# Nanobody design against an ArsR-family regulator

The target was an ArsR-family DNA-binding transcriptional regulator from Rhodospirillaceae.

Target sequence: MNVNVDRLHEHTARAAALLKALGNDRRLLILCSLVDGEKTVGELETKVGLGQSALSQHLARLRRDGLVATRRAAQHIHYRLASTDVLAVIETLAALYCPGGAGPDGLMRGGPPEAPGETAPKGGG

Starting nanobody, numbered sequentially along the chain: QVQLVESGGGLVQPGGSLRLSCAASGFTSSLKVVAWFRQAPGKEREGVSWLITGNGYATYVDSVKDRFTISRHNANNTVYLQMNMLKPEDTAIYYCAAIAGNGNIYKEEDYNYWGQGTQVTVSS

A model of the two together, with the target as the first chain:
Amino acid sequence: MNVNVDRLHEHTARAAALLKALGNDRRLLILCSLVDGEKTVGELETKVGLGQSALSQHLARLRRDGLVATRRAAQHIHYRLASTDVLAVIETLAALYCPGGAGPDGLMRGGPPEAPGETAPKGGG
Amino acid sequence: QVQLVESGGGLVQPGGSLRLSCAASGFTSSLKVVAWFRQAPGKEREGVSWLITGNGYATYVDSVKDRFTISRHNANNTVYLQMNMLKPEDTAIYYCAAIAGNGNIYKEEDYNYWGQGTQVTVSS
């Protein structure tokens, strides 16, 4: 019995599903924008530059895949990251493309990180 | 292997404060999320607060927002839950839990490591 081959296939399929979900520049931007805190649809429209219909389709895909979750607060729906896998991938991408610790915001801006000691404070709940 | 040990529970009057501690030992660098759950008598266990270890982002269930604060002390691998303005409905066993590796942050079944729990009782 080749148990290692079966486990490798399961891991590869899971990784591929994750990469397919992240392999869209708009979905990646949505996920990056959620790393520092939850956001409403209106906030995401502004951050990502998408209209409501296109954004809703991406959010539905991400929610179906378990990568984001919703929370109702003060008559608004807030979206938030739900996957530790997404956190790990975004941190890796930030390390590759934004050296110097700009974090996920650097991925969204595409520029070099700011000098140490000038980064924004952590978000709150 | 990671072990979580809670402490700081006890009896307190309404309006009082307690600070719970969750001391982590073992391979703690693998932890992605540390969270507090609670189970009141006769109720299902519920999430209370979550801390993403990589960036320190914290979130809370609405019923404790602005009263509870989750924080981390990196030097001793301890996560705290400061509980202020306690109410009788906060009475529960409080559990520290963590995800190492992959998981859904808001699904209880994805938490790999659990403490034994510490009792918090709020009554006059």
């Amino acid at each position: 019995m080749n148990v290692n081959v079966d486990r490798l296939h399961e891991h590869t399929a899971r990784a591929a599903a994750l990469l397919k979900a992240l392999g869209n520049d708009r979905r990646l931007l949505i996920l990056c924008s959620l790393v520092d805190g939850e956001k409403t649809v209106g906030e995401l429209e502004t951050k990502v530059g998408l209209g409501q219909s296109a954004l809703s389709q991406h959010l539905a895909r991400l929610r179906r895949d378990g990568l984001v979750a919703t929370r109702r607060a003060a008559q608004h729906i807030h979206y938030r990251l739900a996957s530790t896998d997404v956190l790990a991938v975004i941190e890796t991408l930030a390390a590759l493309y934004c050296p110097g610790g700009a974090g996920p915001d650097g991925l969204m801006r595409g520029g070099p990180p700011e000098a140490p000691g000038e980064t924004a404070p952590k978000g709150g709940g | 292997q990671v072990q979580l040990v809670e402490s700081g529970g006890g009896l307190v009057q309404p309006g009082g404060s307690l600070r719970l501690s969750c001391a982590a030992s073992g391979f703690t660098s693998s932890l992605k999320v540390v969270a507090w759950f609670r189970q009141a008598p006769g109720k299902e266990r519920e999430g209370v607060s979550w801390l993403i270890t990589g960036n320190g982002y914290a979130t809370y269930v609405d019923s404790v927002k602005d009263r509870f604060t989750i924080s981390r002390h990196n030097a001793n691998n301890t996560v705290y839950l400061q509980m202020n303005m306690l109410k009788p409905e906060d009475t529960a066993i409080y559990y520290c839990a963590a995800i190492a590796g992959n998981g859904n942050i808001y699904k209880e079944e994805d938490y790999n490591y659990w403490g034994q729990g510490t009792q918090v009782t709020v009554s006059s």

All structures and effects on binding were computed rather than measured.

## CDR2 and CDR3 along the target's loops

The first mutant changed Tyr57 to Gln in CDR2 and Asn102 to Ser in CDR3. Tyr57 had rested on target Asp36 and Gly37, and Asn102 on target Asp85. It ranked better and became the current lead. Gln57 only skimmed the target, while Ser102 hydrogen-bonded to Asp85. A small hydroxyl probably suited that carboxylate, though neither change was tested alone.

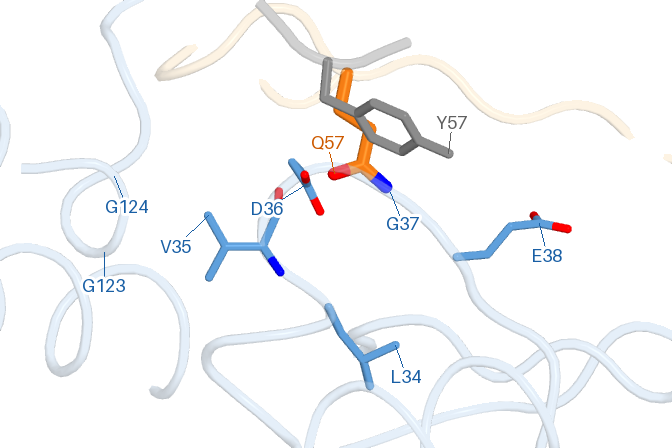
Tyr57 to Gln beside target Asp36 and Gly37, with the old side chain gray, the new one orange and target residues blue. Only one of the repeated predictions is pictured each time, with dashes for its possible hydrogen bonds; a bond that most other predictions lack is treated as absent in the text.

Next came Asn104 to Leu and Ile105 to Leu. Asn104 had grazed target Gly66 and Ala82, while Ile105 held Ala82 through packing and backbone hydrogen bonding. The pair was a poorer predicted binder. Both leucines reached target Ser83 and the backbone bond survived, so the contacts did not explain the loss.

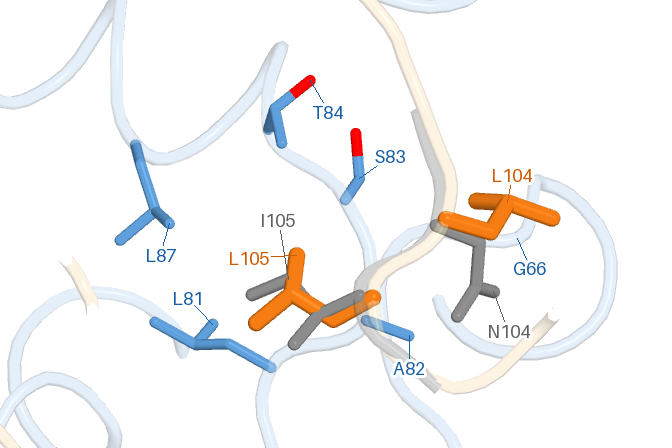
Asn104 to Leu and Ile105 to Leu near target Ala82 and Ser83, with the old binder overlaid on the new pose.

Ser102 to Tyr and Asn104 to Ile replaced the partner of target Asp85 and a light contact with target Ala82. This was expected to reduce affinity. The binder shifted, with Tyr102 hydrogen-bonding to target Arg14 and Ile104 meeting target Ser83. These gains perhaps failed to offset the lost bond to Asp85.

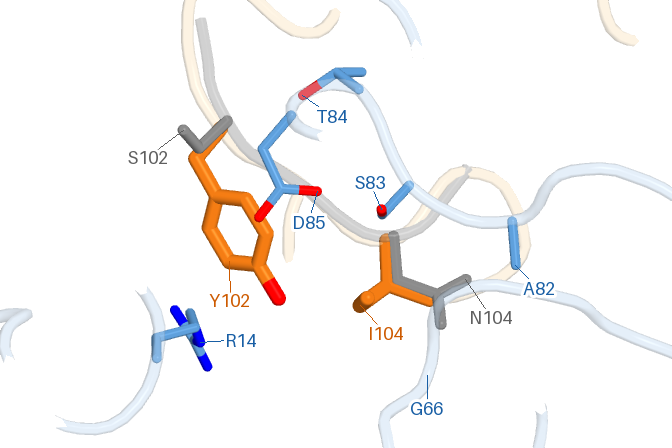
Ser102 to Tyr and Asn104 to Ile near target Arg14, Ser83 and Asp85, with the old binder overlaid on the new pose.

Another mutant combined Asn55 to Ile, Thr59 to Val, Gly101 to Phe and Tyr106 to Trp. On the target, Asn55 had bonded to Val35's backbone, Thr59 had brushed Arg80, Gly101 had bonded to Thr84, and Tyr106 had covered Ala69, Arg80 and Ala82. It came out ahead in the prediction and became the current lead. In a shifted pose, Ile55 lay against target Val35 and Leu87, and Trp106 hydrogen-bonded to target Leu81's backbone. Nonpolar packing and the indole's bond may together have outweighed the bonds lost at 55 and 101.

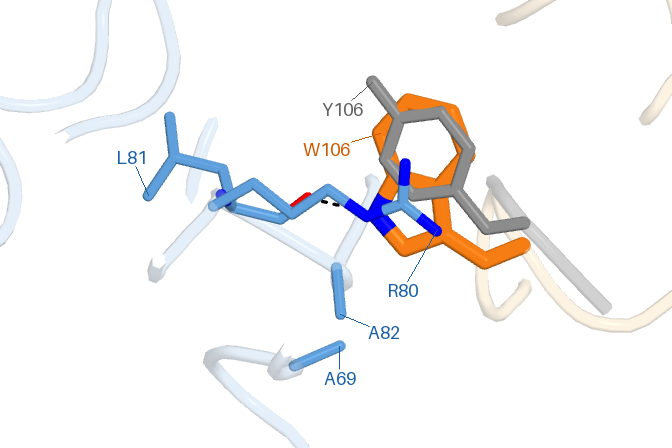
Tyr106 to Trp beside target Arg80, Leu81 and Ala82, with the old binder overlaid on the new pose.

## Around target Thr84 and Leu87

Leu51 to Asn and Ala58 to His, both away from the contact surface, accompanied Ser102 to Gly and Gly103 to Thr. Ser102 had bonded to target Asp85, and Gly103's backbone to target Thr84. The mutant ranked about level and was not kept. The binder moved and Gly102 took over the Thr84 bonds, suggesting that a neighboring glycine could stand in for Gly103.

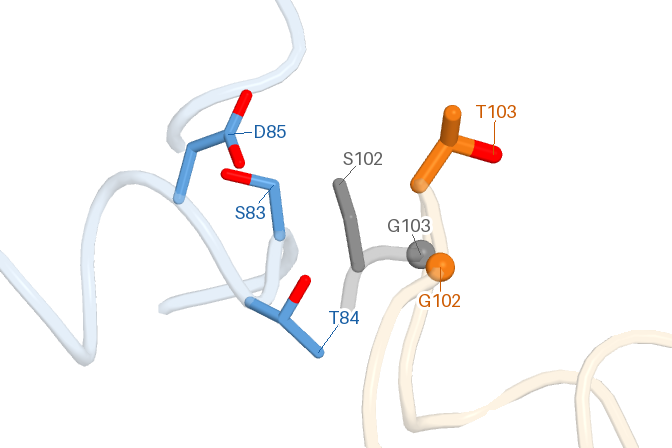
Ser102 to Gly and Gly103 to Thr beside target Ser83, Thr84 and Asp85.

Ile55 to Val, Phe101 to Tyr, Ser102 to Arg and Ile105 to Phe altered contacts with target Val35, Thr84, Asp85 and Ala82, respectively. They were predicted to diminish binding. Arg102 formed a salt bridge with Asp85, and Phe105 spread from target Leu81 to Leu87. The pose shifted, possibly to accommodate the bulk, but no contact clearly explained the decline.

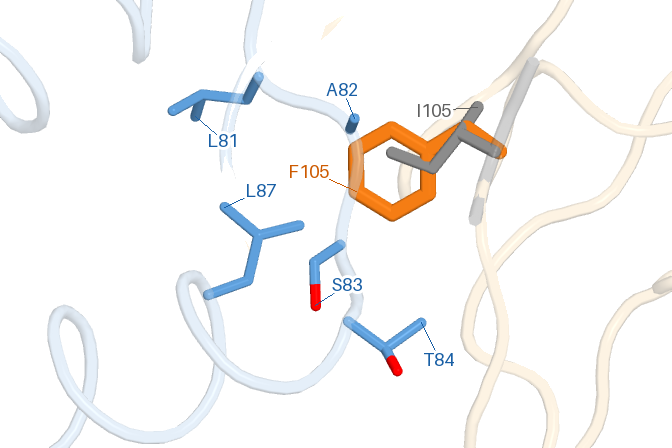
Ile105 to Phe among target Leu81, Ala82, Thr84 and Leu87.

Ile52 to Phe and Gly54 to Ser enlarged residues that had just reached target Leu87 and Glu91, respectively. The mutant ranked worse. Each new side chain packed more fully against its partner, leaving the result unexplained by contacts.

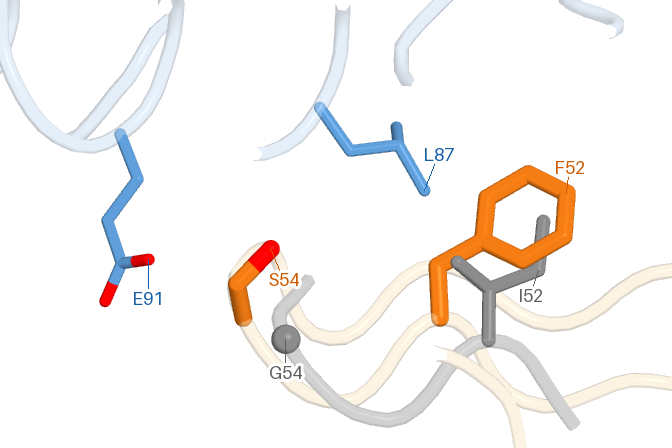
Ile52 to Phe and Gly54 to Ser beside target Leu87 and Glu91.

Leu51 to Ile, at a position without lasting contact, was paired with Gly103 to Ala, where the backbone bonded to target Thr84. The mutant came out far behind in the prediction. Ala103 kept those bonds, but Ile55 lost its packing against target Leu87. Even a methyl group may have strained this part of CDR3, although Ile51 could have contributed.

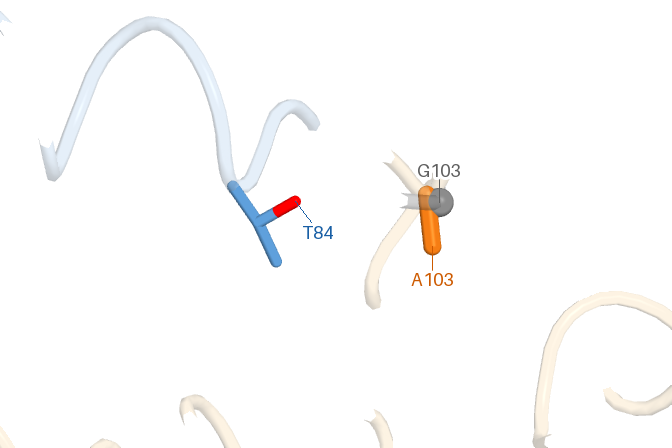
Gly103 to Ala beside target Thr84.

Ile99 to Ser and Gly103 to His both concerned target Thr84, which Ile99 had grazed and Gly103 had hydrogen-bonded. This was a far poorer predicted binder, with no reliable placement on the target. Histidine plausibly crowded the backbone's close approach, with no adjacent glycine to take over.

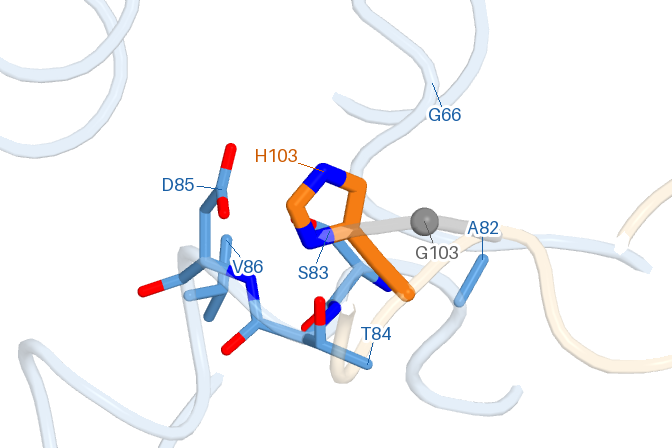
Gly103 to His, overlaid on the earlier pose near target Ser83, Thr84 and Asp85.

The next changes were Val33 to Tyr, Ile52 to Arg, Ile55 to Leu and Ser102 to Thr. Val33 and Ile52 had lightly touched target Thr84 and Leu87, Ile55 had rested on target Val35 and Leu87, and Ser102 had bonded to target Asp85. The mutant ranked far worse, and its pose was uncertain. Placing a charge beside nonpolar Leu87 was one possible cause.

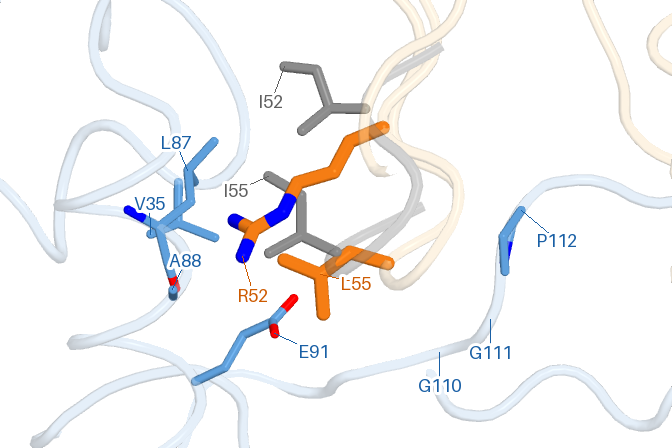
Ile52 to Arg and Ile55 to Leu, overlaid on the earlier pose near target Val35, Leu87 and Glu91.

Lys32 to Tyr in CDR1 and Ile105 to Leu replaced residues lying against target Thr84 and Ala82. They were expected to reduce affinity sharply. Tyr32 hydrogen-bonded to target Arg109, and Leu105 reached target Leu87 as the binder shifted and Ile55 lost that packing. Both mutants containing Leu105 fell behind, hinting that isoleucine's shape mattered.

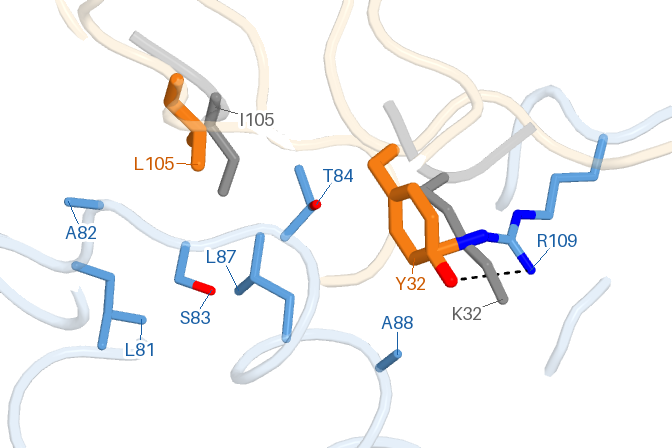
Lys32 to Tyr and Ile105 to Leu near target Ala82, Thr84, Leu87 and Arg109.

## The target's Val35–Ile90 patch and the adjoining loop

Ile55 to Phe, Val59 to Thr, Ile99 to Leu and Phe101 to Gly followed. Ile55 had sat on target Val35 and Leu87, Val59 had lacked a steady partner, and the other two had skimmed target Thr84. The set was predicted to boost binding and became the current lead. In an adjusted pose, Phe55 extended to target Ile90 and Glu91, Leu99 packed against Thr84, and the restored Gly101 regained its backbone bond there. Wider nonpolar coverage and a closer CDR3 fit probably shared the credit.

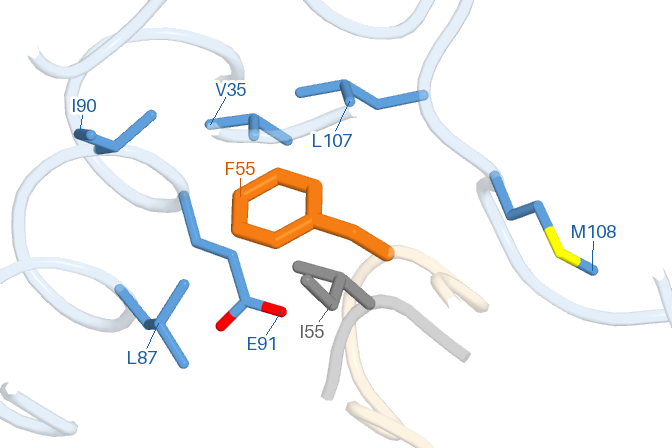
Ile55 to Phe among target Val35, Leu87, Ile90 and Glu91.

Ala58 to Lys and Asn104 to His changed one residue with no lasting contact and one that brushed target Ala82. Predicted binding was essentially unchanged, so the current lead stayed. His104 settled against Ala82 in a shifted pose, but extra packing there apparently added little.

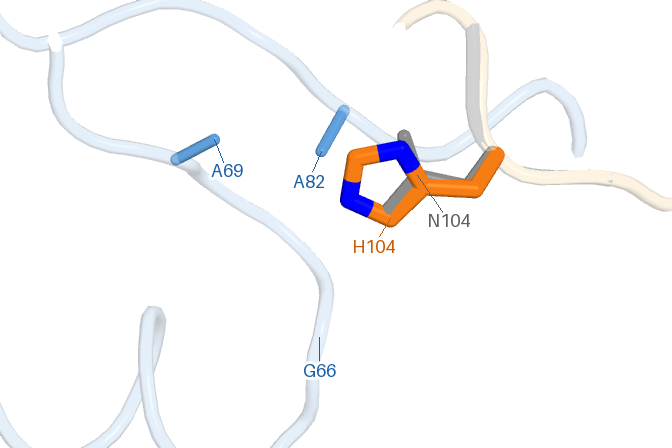
Asn104 to His near target Gly66, Ala69 and Ala82.

Gly56 to Ser, Thr59 to Ile, Ser102 to Pro and Trp106 to Ile were tried together. Gly56 had grazed target Met108, Thr59 had no steady contact, and Ser102 and Trp106 had bonded to target Asp85 and Leu81. The mutant ranked far worse and could not be placed reliably. Neither proline nor isoleucine could supply those side-chain hydrogen bonds, which likely contributed.

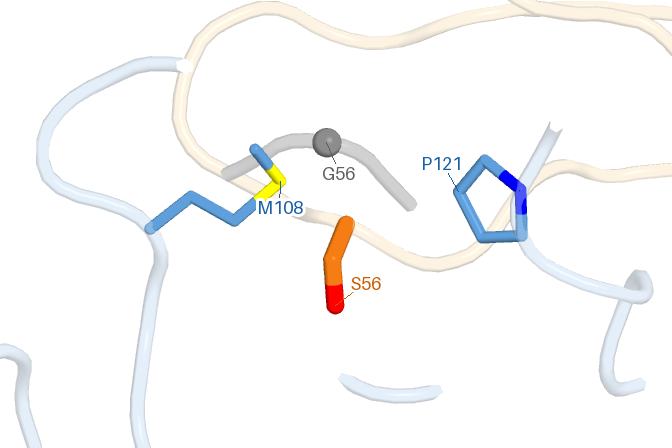
Gly56 to Ser, overlaid on the earlier pose near target Met108 and Pro121.

Another set comprised Gly54 to Ile, Phe55 to His, Ala58 to Ser and Ser102 to Glu. Gly54 had bordered target Glu91, Phe55 had covered the nonpolar patch, Ala58 had stood clear, and Ser102 had bonded to target Asp85. It was a much poorer predicted binder. As the pose moved, His55 lost target Val35, Leu87 and Ile90, while Glu102 formed a salt bridge with target Arg14 but sat near Asp85. Lost packing and charge repulsion were both plausible causes.

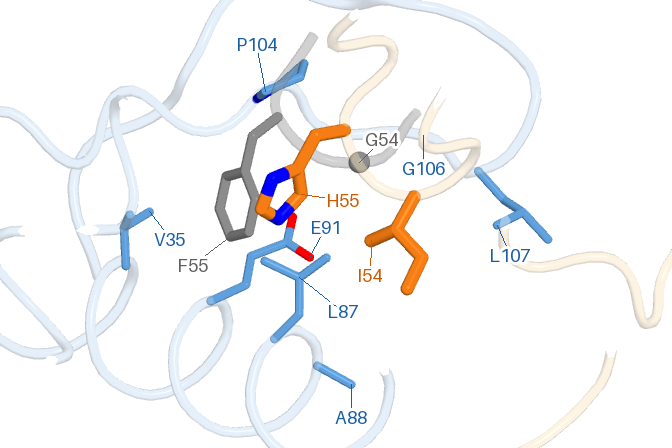
Gly54 to Ile and Phe55 to His near target Val35, Leu87, Glu91 and Pro104.

Gly54 to Pro, Phe55 to Tyr and Gly56 to Thr remodeled the CDR2 segment over that patch, while Gly103 to Leu replaced a backbone partner of target Thr84. The prediction put this mutant far behind, without a trustworthy pose. Removing the glycines may have prevented both loops from taking their earlier shapes.

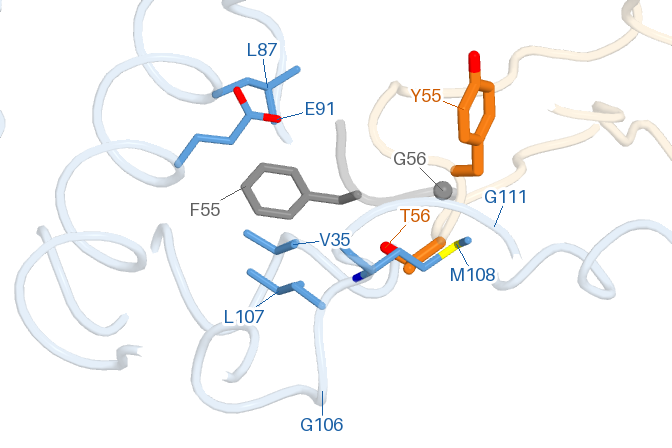
Phe55 to Tyr and Gly56 to Thr, overlaid on the earlier pose near target Val35, Leu87 and Met108.

Val33 to Leu, Phe55 to Glu, Ile105 to His and Trp106 to Arg affected a light contact with target Thr84, the cover over the patch, and packing against target Arg80 and Ala82. They were predicted to diminish binding greatly, and no dependable pose emerged. Glutamate probably suited the nonpolar patch poorly, and Arg106 may have repelled Arg80.

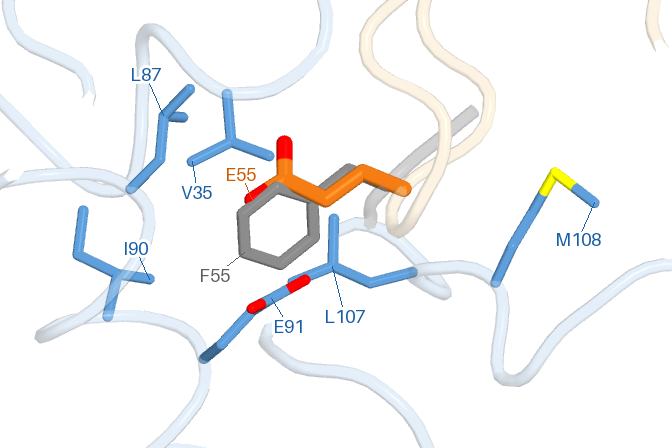
Phe55 to Glu, overlaid on the earlier pose near target Val35, Leu87, Ile90 and Glu91.

Lys32 to Arg, Leu99 to Tyr, Ser102 to Asn and Ile105 to Tyr enlarged residues touching target Thr84, Asp85 and Ala82. The mutant ranked far worse, and its placement was unresolved. The combined bulk may have kept the CDR3 backbone away from this target loop.

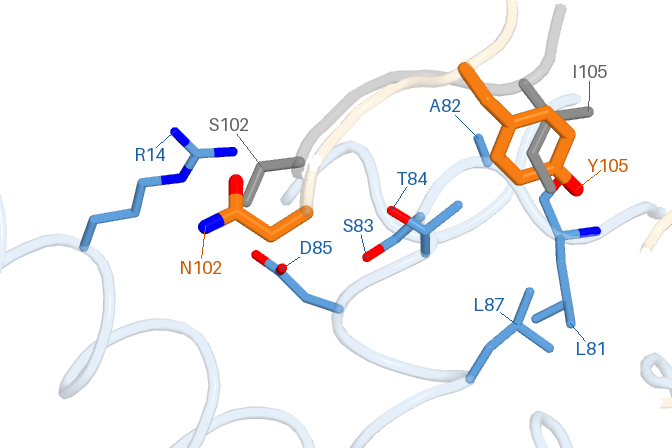
Ser102 to Asn and Ile105 to Tyr near target Ala82, Thr84 and Asp85.

## The whole interface

The best design carried Asn55 to Phe, Tyr57 to Gln, Ile99 to Leu, Asn102 to Ser and Tyr106 to Trp. It ranked far better than the start, with a confidently predicted interface.

Final sequence: QVQLVESGGGLVQPGGSLRLSCAASGFTSSLKVVAWFRQAPGKEREGVSWLITGFGQATYVDSVKDRFTISRHNANNTVYLQMNMLKPEDTAIYYCAALAGSGNIWKEEDYNYWGQGTQVTVSS

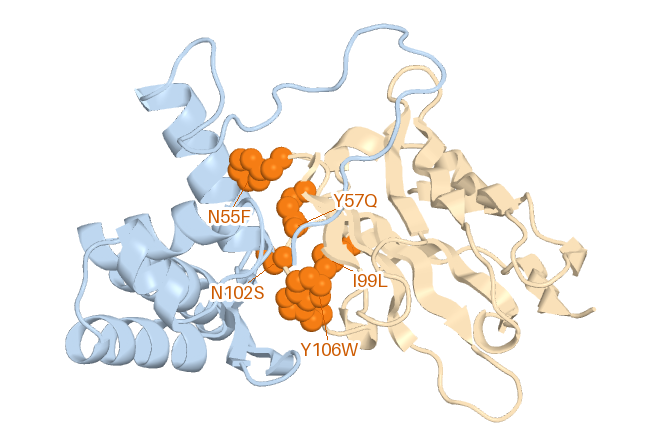
The final complex, with the target pale blue, the binder pale orange and side chains that differ from the start as orange spheres.

The predictions favored a CDR3 whose backbone lay close along the target's Ala82–Asp85 stretch. Binder Gly101 and Gly103 hydrogen-bonded to target Thr84, with Lys32 and Leu99 packed alongside, and binder Ile105 paired with target Ala82. A small hydroxyl at binder position 102 suited target Asp85, and tryptophan at 106 both covered target Arg80 and bonded to the adjacent backbone. In CDR2, the preference was for a nonpolar side chain at 55, with phenylalanine spanning target Val35, Leu87 and Ile90, supported by Ile52. Framework Asp62 and Asp66 formed salt bridges with target Arg71 and Lys122, though their importance went untested.

The predictions disfavored mutants that replaced Gly103 without a neighboring glycine, gave up Gly54, Gly56 or Ile105, brought charge to the nonpolar patch, or added bulk at 102. Because changes always came in groups, these preferences remained inferences, and extra contacts alone often failed to improve predicted binding.